A helical protein surface that mixes charged and hydrophobic side chains poses a chemical problem: a binder has to cover the nonpolar groups while finding partners for the polar ones it cuts off from water. The surface here belongs to the transcriptional repressor NrdR, and the binder is a nanobody, with three binding loops called CDR1, CDR2 and CDR3.

Target sequence: MKCPYCGDKETKVVDSRSYSDGNSIKRRRECDLCNKRFNTIEKIFNLPIVVIKKNGEVEEFDRNKIYQGIIRSLVKRSYVQNKVDEMIDEIEREILTNYDGKIHSNVLGDTILEKLFLFDEVAYIRFASVYNKFENLDSFLNTIKEVKKRKRKR

Starting nanobody: ELQLVESGGGLVQAGGSLTVSCAASGRDLRRYYNAWSRQAPGKERELVAGISLFGRTIYADTVKGRFTISRDNAKNTLYLQMNSLKPEDTAMYYCAASGHGIFGGLSPTDYWGQGTQVTVSG

Predicted structure:
């Protein structure tokens, strides 16, 4: 990997640690020429995940689209970005292990809603209202009913 | 606090059926991922079955098609129906509840019951 300070091609790993609950590797690198140190993160480049739409069409799973939907629901909410990344990592693992990398879009939506419910109840309601807007008035009302029922059992 | 108490374990012959239950008190099980784990002597604890907040289920490959996890919301109770039991299913069965998920593994800091022994003979 190229040194970001001097451009030399020869950098070496001097330390490696688990990051994001084992989903990536954080590495400390040192340049052979200028001896400066910097950090890198190693991740799996492509996960073999697809989403099956209601009409049967198949599309690639878009991690960034999911991330943007989640952080939009967290506008003006206090959160730690690392925890949002961990949430999506858990979603990806569930798809790979429990659904063999193929998940129906409604199941994916429910999975995201479950994670948000545990994370921040306001974000959960915001996401549910956007996600279910057109075809799911009854689904929206049921979502509100379920949130209220769980709060009363607290 | 959430408290979990297992019951229903016992001795059963191979090929038989048994249901274990986990009564929860203090908090609603639906606010958590719920799971059954088991530990055989000399082995590590392993996830057997899980159920999400919205009712989606997962199973270990070794029990798929034989075991069914379910939750009775009115009784705040988690169940594991075990059919076609085998001697290798012999273990202490633990109820667990987690506020983060079950695929990253259950933690000693999640909520755990005391366990109920299931013994399969023959």
């Amino acid at each position: 990997m190229k040194c970001p300070y001097c451009g030399d091609k020869e950098t070496k790993v001097v330390d490696s640690r688990s990051y994001s609950d084992g989903n990536s590797i954080k590495r400390r690198r040192e340049c052979d020429l200028c001896n400066k140190r910097f950090n890198t993160i190693e991740k799996i480049f492509n996960l073999p995940i697809v989403v099956i739409k209601k009409n049967g069409e198949v599309e690639e799973f878009d991690r960034n689209k999911i991330y943007q939907g989640i952080i939009r629901s967290l506008v003006k909410r206090s959160y730690v970005q690392n925890k949002v990344d961990e949430m999506i990592d858990e979603i990806e693992r569930e798809i790979l292990t429990n659904y063999d990398g193929k998940i129906h879009s409604n199941v994916l939506g429910d999975t995201i809603l479950e994670k948000l419910f545990l994370f921040d109840e306001v974000a959960y309601i915001r996401f549910a209202s956007v996600y279910n807007k057109f075809e799911n008035l009854d689904s929206f009302l049921n979502t509100i009913k379920e949130v209220k029922k769980r709060k009363r059992k607290r | 606090e959430l408290q979990l108490v297992e019951s229903g374990g016992g001795l059963v012959q191979a090929g038989g059926s048994l249901t274990v239950s986990c009564a929860a008190s203090g908090r609603d099980l639906r606010r958590y991922y719920n799971a059954w784990s088991r530990q055989a002597p000399g082995k590590e604890r392993e996830l057997v079955a899980g159920i999400s907040l919205f009712g989606r289920t997962i199973y270990a490959d070794t029990v798929k098609g034989r075991f069914t996890i379910s939750r009775d919301n009115a009784k705040n109770t988690l169940y594991l129906q075990m059919n076609s039991l085998k001697p290798e299913d012999t273990a202490m069965y633990y109820c667990a509840a987690s506020g983060h998920g079950i695929f990253g593994g259950l933690s000693p800091t999640d909520y755990w019951g005391q366990g109920t022994q299931v013994t399969v003979s023959g």

All structures and outcomes here come from computer prediction, not from an assay. Numbering runs sequentially along each chain and follows no antibody scheme. Each design is made from, and compared with, the best one so far, called the parent sequence.

The first design, with G26D in CDR1 and F54E and R56N in CDR2, is expected to bind less tightly than the parent sequence. Neither molecule can be placed reliably on the target, so contacts cannot explain the loss. Chemically, the edits make the binder more negative and remove an aromatic ring.

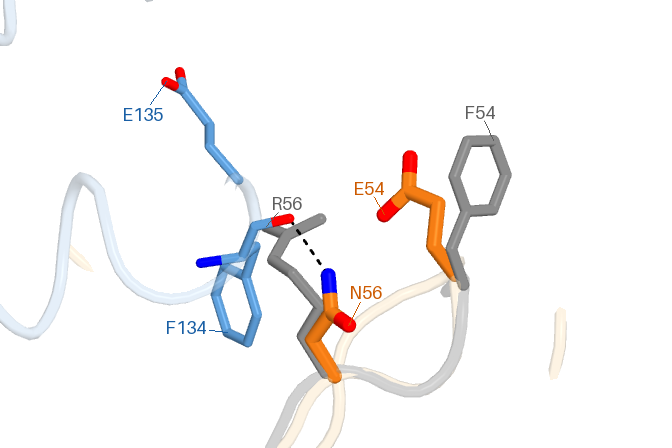
Binder edits R56N and F54E with target F134 and E135, the old binder laid onto the new pose (old side chains gray, new ones orange, target residues blue). Dashes in these pictures mark polar contacts in a single prediction; the discussion ignores those that don't recur across predictions.

Modelling places R31G, in CDR1, below the parent sequence. Glycine removes a long, positive side chain and loosens the backbone. Either could matter, but the binding geometry is still uncertain, and the starting sequence stays.

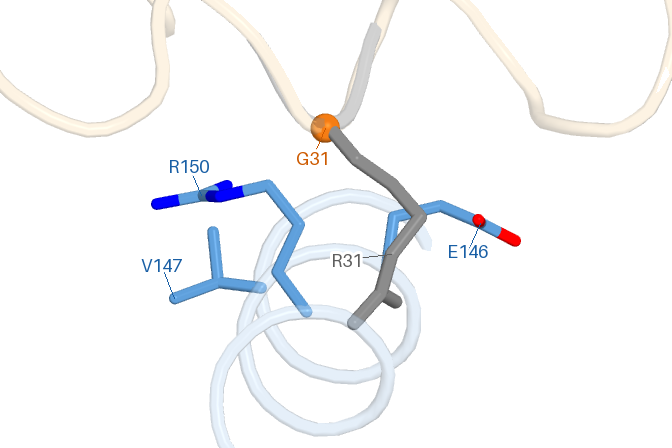
Binder edit R31G with target E146, V147 and R150, the old binder laid onto the new pose.

Next come H100R, F103L and G105D, all in CDR3. This design is predicted to bind more strongly and becomes the parent sequence. It also has a well-defined position on the target. Binder R100 forms a salt bridge with target D21, lies against E90 and makes a backbone hydrogen bond to K115. Binder L103 rests on target E94, while D105 has no lasting partner. Arginine is longer and more reliably charged than histidine, which plausibly suits this acidic patch, though the three edits share the credit.

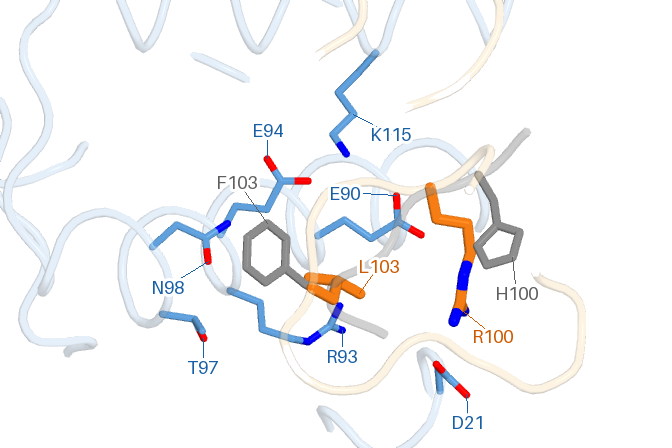
Binder edits H100R and F103L with target residues including D21, E90, E94 and K115.

For Y33Q with F54K versus the parent sequence, the prediction is far weaker binding. Binder Y33 hydrogen-bonds to target E114 and lies against E114 and L118. Binder F54 nestles against target L113, E114 and Y124, with a backbone hydrogen bond to E114. With both rings replaced, no dependable complex emerges. Flexible polar side chains are probably poor substitutes on this partly hydrophobic surface, even with a glutamate near the lysine.

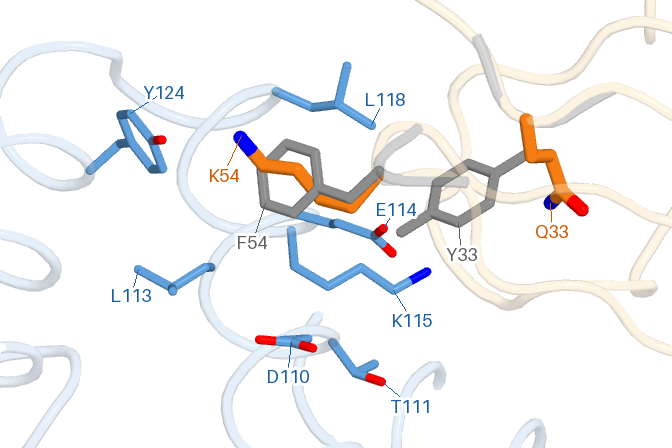
Binder edits F54K and Y33Q laid onto the earlier pose, with target L113, E114, L118 and Y124.

The computed affinity of the design with I58K, R100Y and G101F comes out far behind that of the parent sequence. Before the edits, binder I58 rests on target N98, R100 pairs with target D21, and G101 just brushes target E94 and K115. Afterwards the placement is uncertain. A lost salt bridge, crowding where glycine stood and a new charge at position 58 are all possible causes.

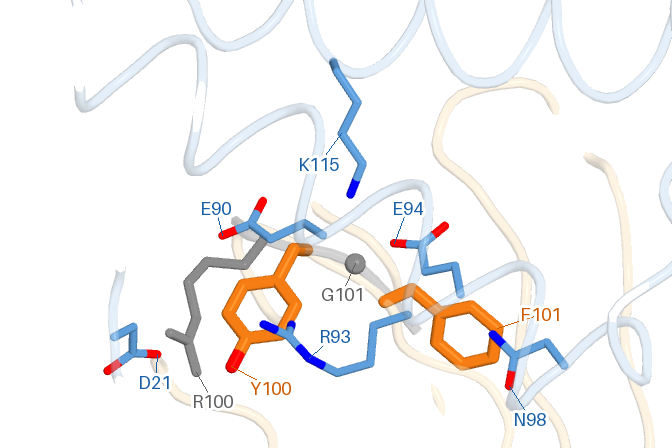
Binder edits R100Y and G101F laid onto the earlier pose, with target D21, E90, E94 and K115.

The CDR2 design with S52R, L53I and F54N is expected to bind far less tightly than the parent sequence. All three original residues meet target E114: S52 hydrogen-bonds to it, L53 covers it along with target F117 and L118, and F54 lies against it too. The edited binder has no clear docking position. A much larger residue, a shifted branch point and a lost ring may together spoil a close fit around this helix.

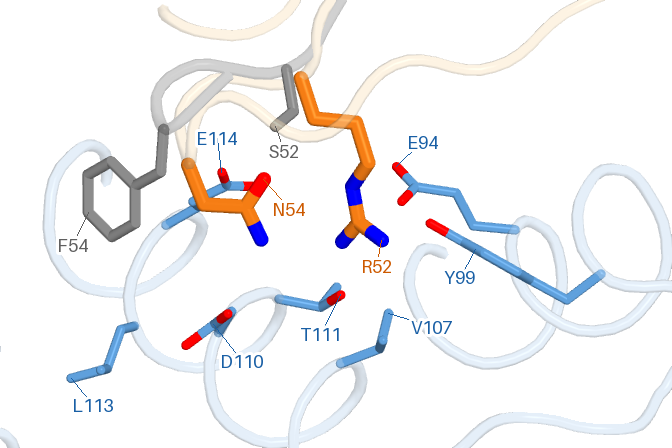
Binder edits F54N and S52R laid onto the earlier pose, with target D110, L113 and E114.

Prediction ranks L29F in CDR1 with G99N in CDR3 above the parent sequence, and both edits carry forward. Their own contacts do not explain the gain: position 29 has no persistent target partner before or after, and position 99 only grazes target L118 either way. Elsewhere, binder R31 now lies against target L118 and binder I58 against target Y99, so the effect may be indirect, through loop shape.

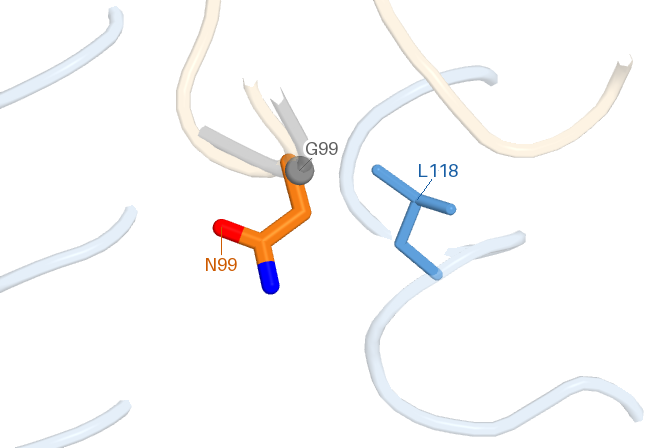
Binder edit G99N with target L118.

Now take R31N alone. This design is predicted to bind about as strongly as the parent sequence, which is retained. Binder R31 rests on target L118 and forms a salt bridge with E121, whereas N31 hydrogen-bonds to the backbone of target R150. Binder R30 and F54 also pick up contacts with R150. The new interactions appear to offset the old, so the salt bridge is replaceable here.

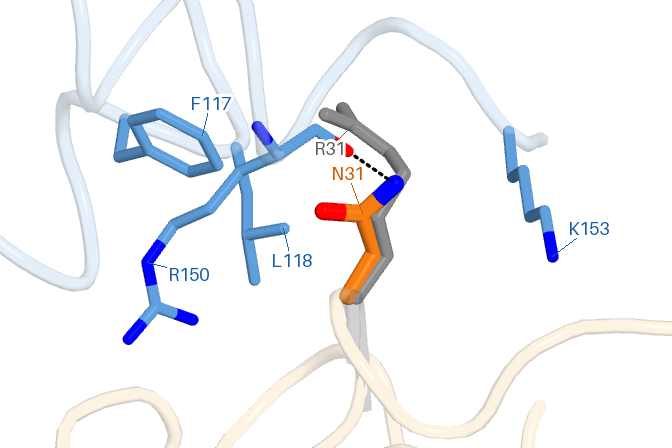
Binder edit R31N with target F117, L118, R150 and K153, the old binder laid onto the new pose.

R31G with R56Y, compared with the parent sequence, gives far weaker modelled binding. Both arginines combine charge with packing: binder R31 pairs with target E121 beside L118, and binder R56 pairs with target D110 while lying on V107. Without them the complex is poorly defined. Losing both pairings may be the cause, although R31G is also unfavorable alone in the starting sequence, and the tyrosine's share is unknown.

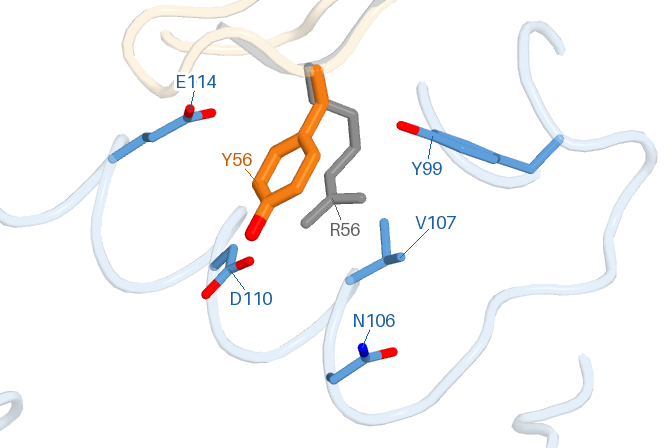
Binder edit R56Y laid onto the earlier pose, with target V107 and D110.

In predicted affinity, F54N with R100G falls far behind the parent sequence. Binder F54 by now touches target F117 as well as L113, E114 and Y124. Binder R100 keeps its salt bridge to target D21, though it sits near the like charge of target R93. The edited nanobody finds no reliable placement, which suggests that any relief from that repulsion is small beside the loss of the two large side chains.

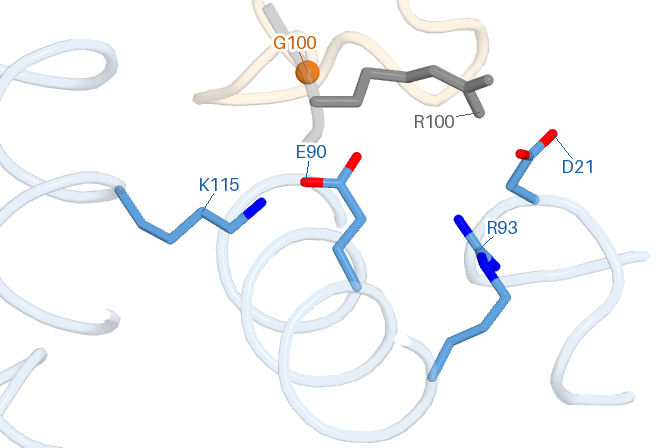
Binder edit R100G laid onto the earlier pose, with target D21, E90, R93 and K115.

The design with Y33Q and R56T should, by prediction, bind far less tightly than the parent sequence. It gives up the tyrosine that meets target E114 and L118 and the arginine that meets target V107 and D110, and its own contacts are uncertain. Glutamine and threonine can both form hydrogen bonds, but may lack the flat surface and the reach, respectively, that these positions use.

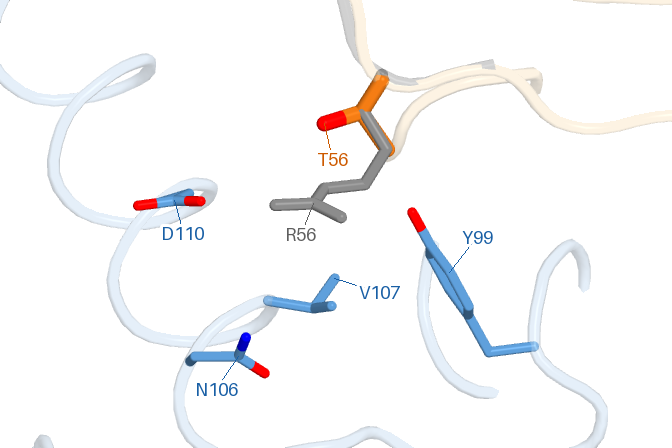
Binder edit R56T laid onto the earlier pose, with target Y99, N106, V107 and D110.

For F54K with R100Y against the parent sequence, computed binding is far weaker, and no trustworthy complex results. The edits put a charge where a ring meets target L113, F117 and Y124, and a ring where a charge meets target D21. The binder's net charge is unchanged, so the likely lesson is that the location of each chemical group matters.

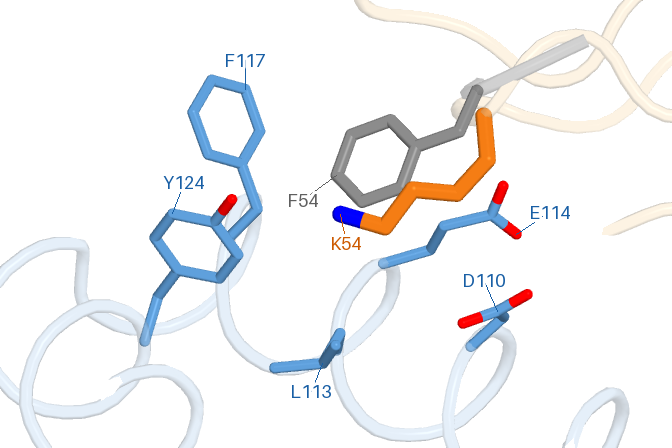
Binder edit F54K laid onto the earlier pose, with target L113, E114, F117 and Y124.

With R56H in CDR2 and P108V in CDR3, modelled affinity comes out ahead of the parent sequence, and both edits are kept. Binder H56 still lies on target V107 and replaces the salt bridge to D110 with packing and a hydrogen bond. Position 108 has no stable target contact in either form.

The surrounding contacts shift as well. Binder Y33 and the backbone of G101 gain hydrogen bonds to target K115, and F54 gains contact with target D110. Meanwhile binder R31, Y33 and F54 lose their packing on target L118, E114 and F117, respectively. The compact histidine may fit better, or removing proline may let CDR3 settle differently; this design cannot separate the two.

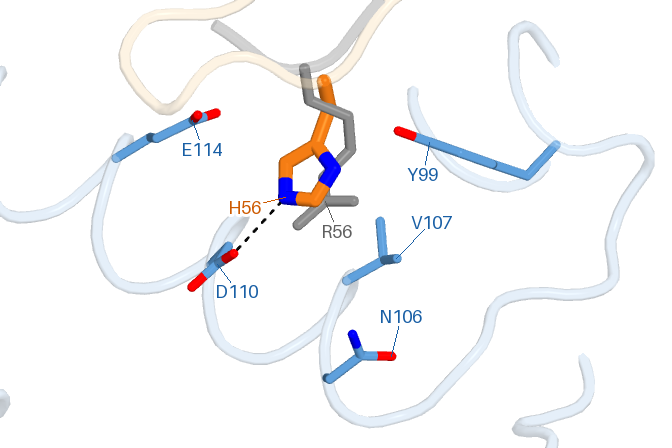
Binder edit R56H with target residues including V107, D110 and E114.

The calculation places N34M, in CDR1, above the parent sequence, so it too carries forward. Neither asparagine nor methionine holds a contact with the target, but binder R31 regains its packing on target L118. The gain belongs to this single edit, and one plausible reason is that methionine packs within the nanobody and steadies the loop.

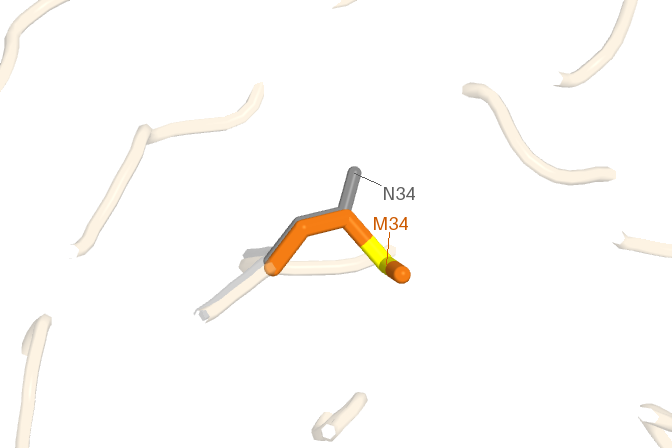
Binder edit N34M, with no target residue close enough to be drawn.

Consider R31T with I58V. This design is predicted to bind more weakly than the parent sequence. Binder R31 lies across target F117 and L118, hydrogen-bonds to the L118 backbone and pairs with E121. T31 keeps only F117 from that set and adds target R150, while binder R30 gains a salt bridge to target E146. V58 touches target N98, as isoleucine does. The contacts point to position 31 as the likelier cause, but the smaller valine may contribute.

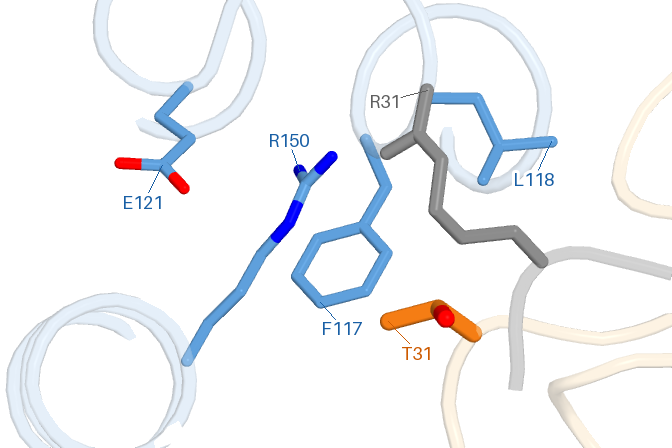
Binder edit R31T with target F117, L118, E121 and R150.

The design with L53V, F54W and G101K is expected to bind far less tightly than the parent sequence. Binder L53 and F54 fit around target E114, both making backbone hydrogen bonds to it, and G101 makes one to target K115. After the edits, the binding position is unresolved. Valine and tryptophan remain hydrophobic but differ in size from the originals, and lysine adds bulk and positive charge near K115. Any of these could disturb the fit.

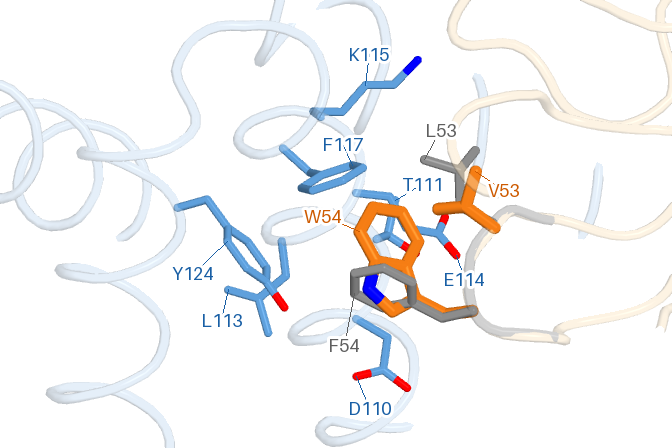
Binder edits F54W and L53V laid onto the earlier pose, with target L113, E114, F117 and Y124.

The best design overall is the one completed by N34M, which also carries L29F, R56H, G99N, H100R, F103L, G105D and P108V. Its predicted binding is far better than that of the start, and its interface is modelled with confidence.

Final sequence: ELQLVESGGGLVQAGGSLTVSCAASGRDFRRYYMAWSRQAPGKERELVAGISLFGHTIYADTVKGRFTISRDNAKNTLYLQMNSLKPEDTAMYYCAASNRGILGDLSVTDYWGQGTQVTVSG

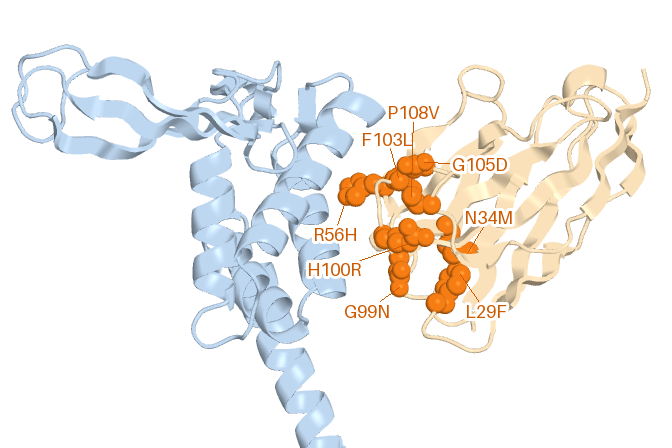
The whole final complex, with the target pale blue, the binder pale orange and the side chains that differ from the start as orange spheres.

The predictions favor a binder that surrounds target E114 with hydrogen bonds and covers the nonpolar surface beside it. CDR2 does most of this, with a small hydroxyl at S52, an aliphatic side chain at L53 against target F117 and L118, and a ring at F54 against target L113 and Y124. Position 56 suits a residue such as histidine that can both rest on target V107 and bond to D110, and I58 supplies packing on target N98. In CDR1, Y33 hydrogen-bonds to target K115 and R31 spans target F117, L118 and E121, although asparagine at 31 does about as well in an earlier parent sequence.

In CDR3, the favored arrangement has a small G101 by target K115, a hydrophobic I102 along target E90, R93, E94 and T97, and L103 making backbone hydrogen bonds to target E94 and N98. R100 arrives with the first well-defined complex, but its salt bridge is not among the final contacts. Away from the interface, methionine is preferred to asparagine at binder position 34.

The predictions disfavor glycine at 31, along with combinations that replace Y33 or F54, remove R100 or put bulk at 101. Since those combinations change several residues at once, each individual warning is tentative. On balance they favor keeping the aromatic and aliphatic contacts around the E114 helix intact, with polar partners for the charged target residues alongside.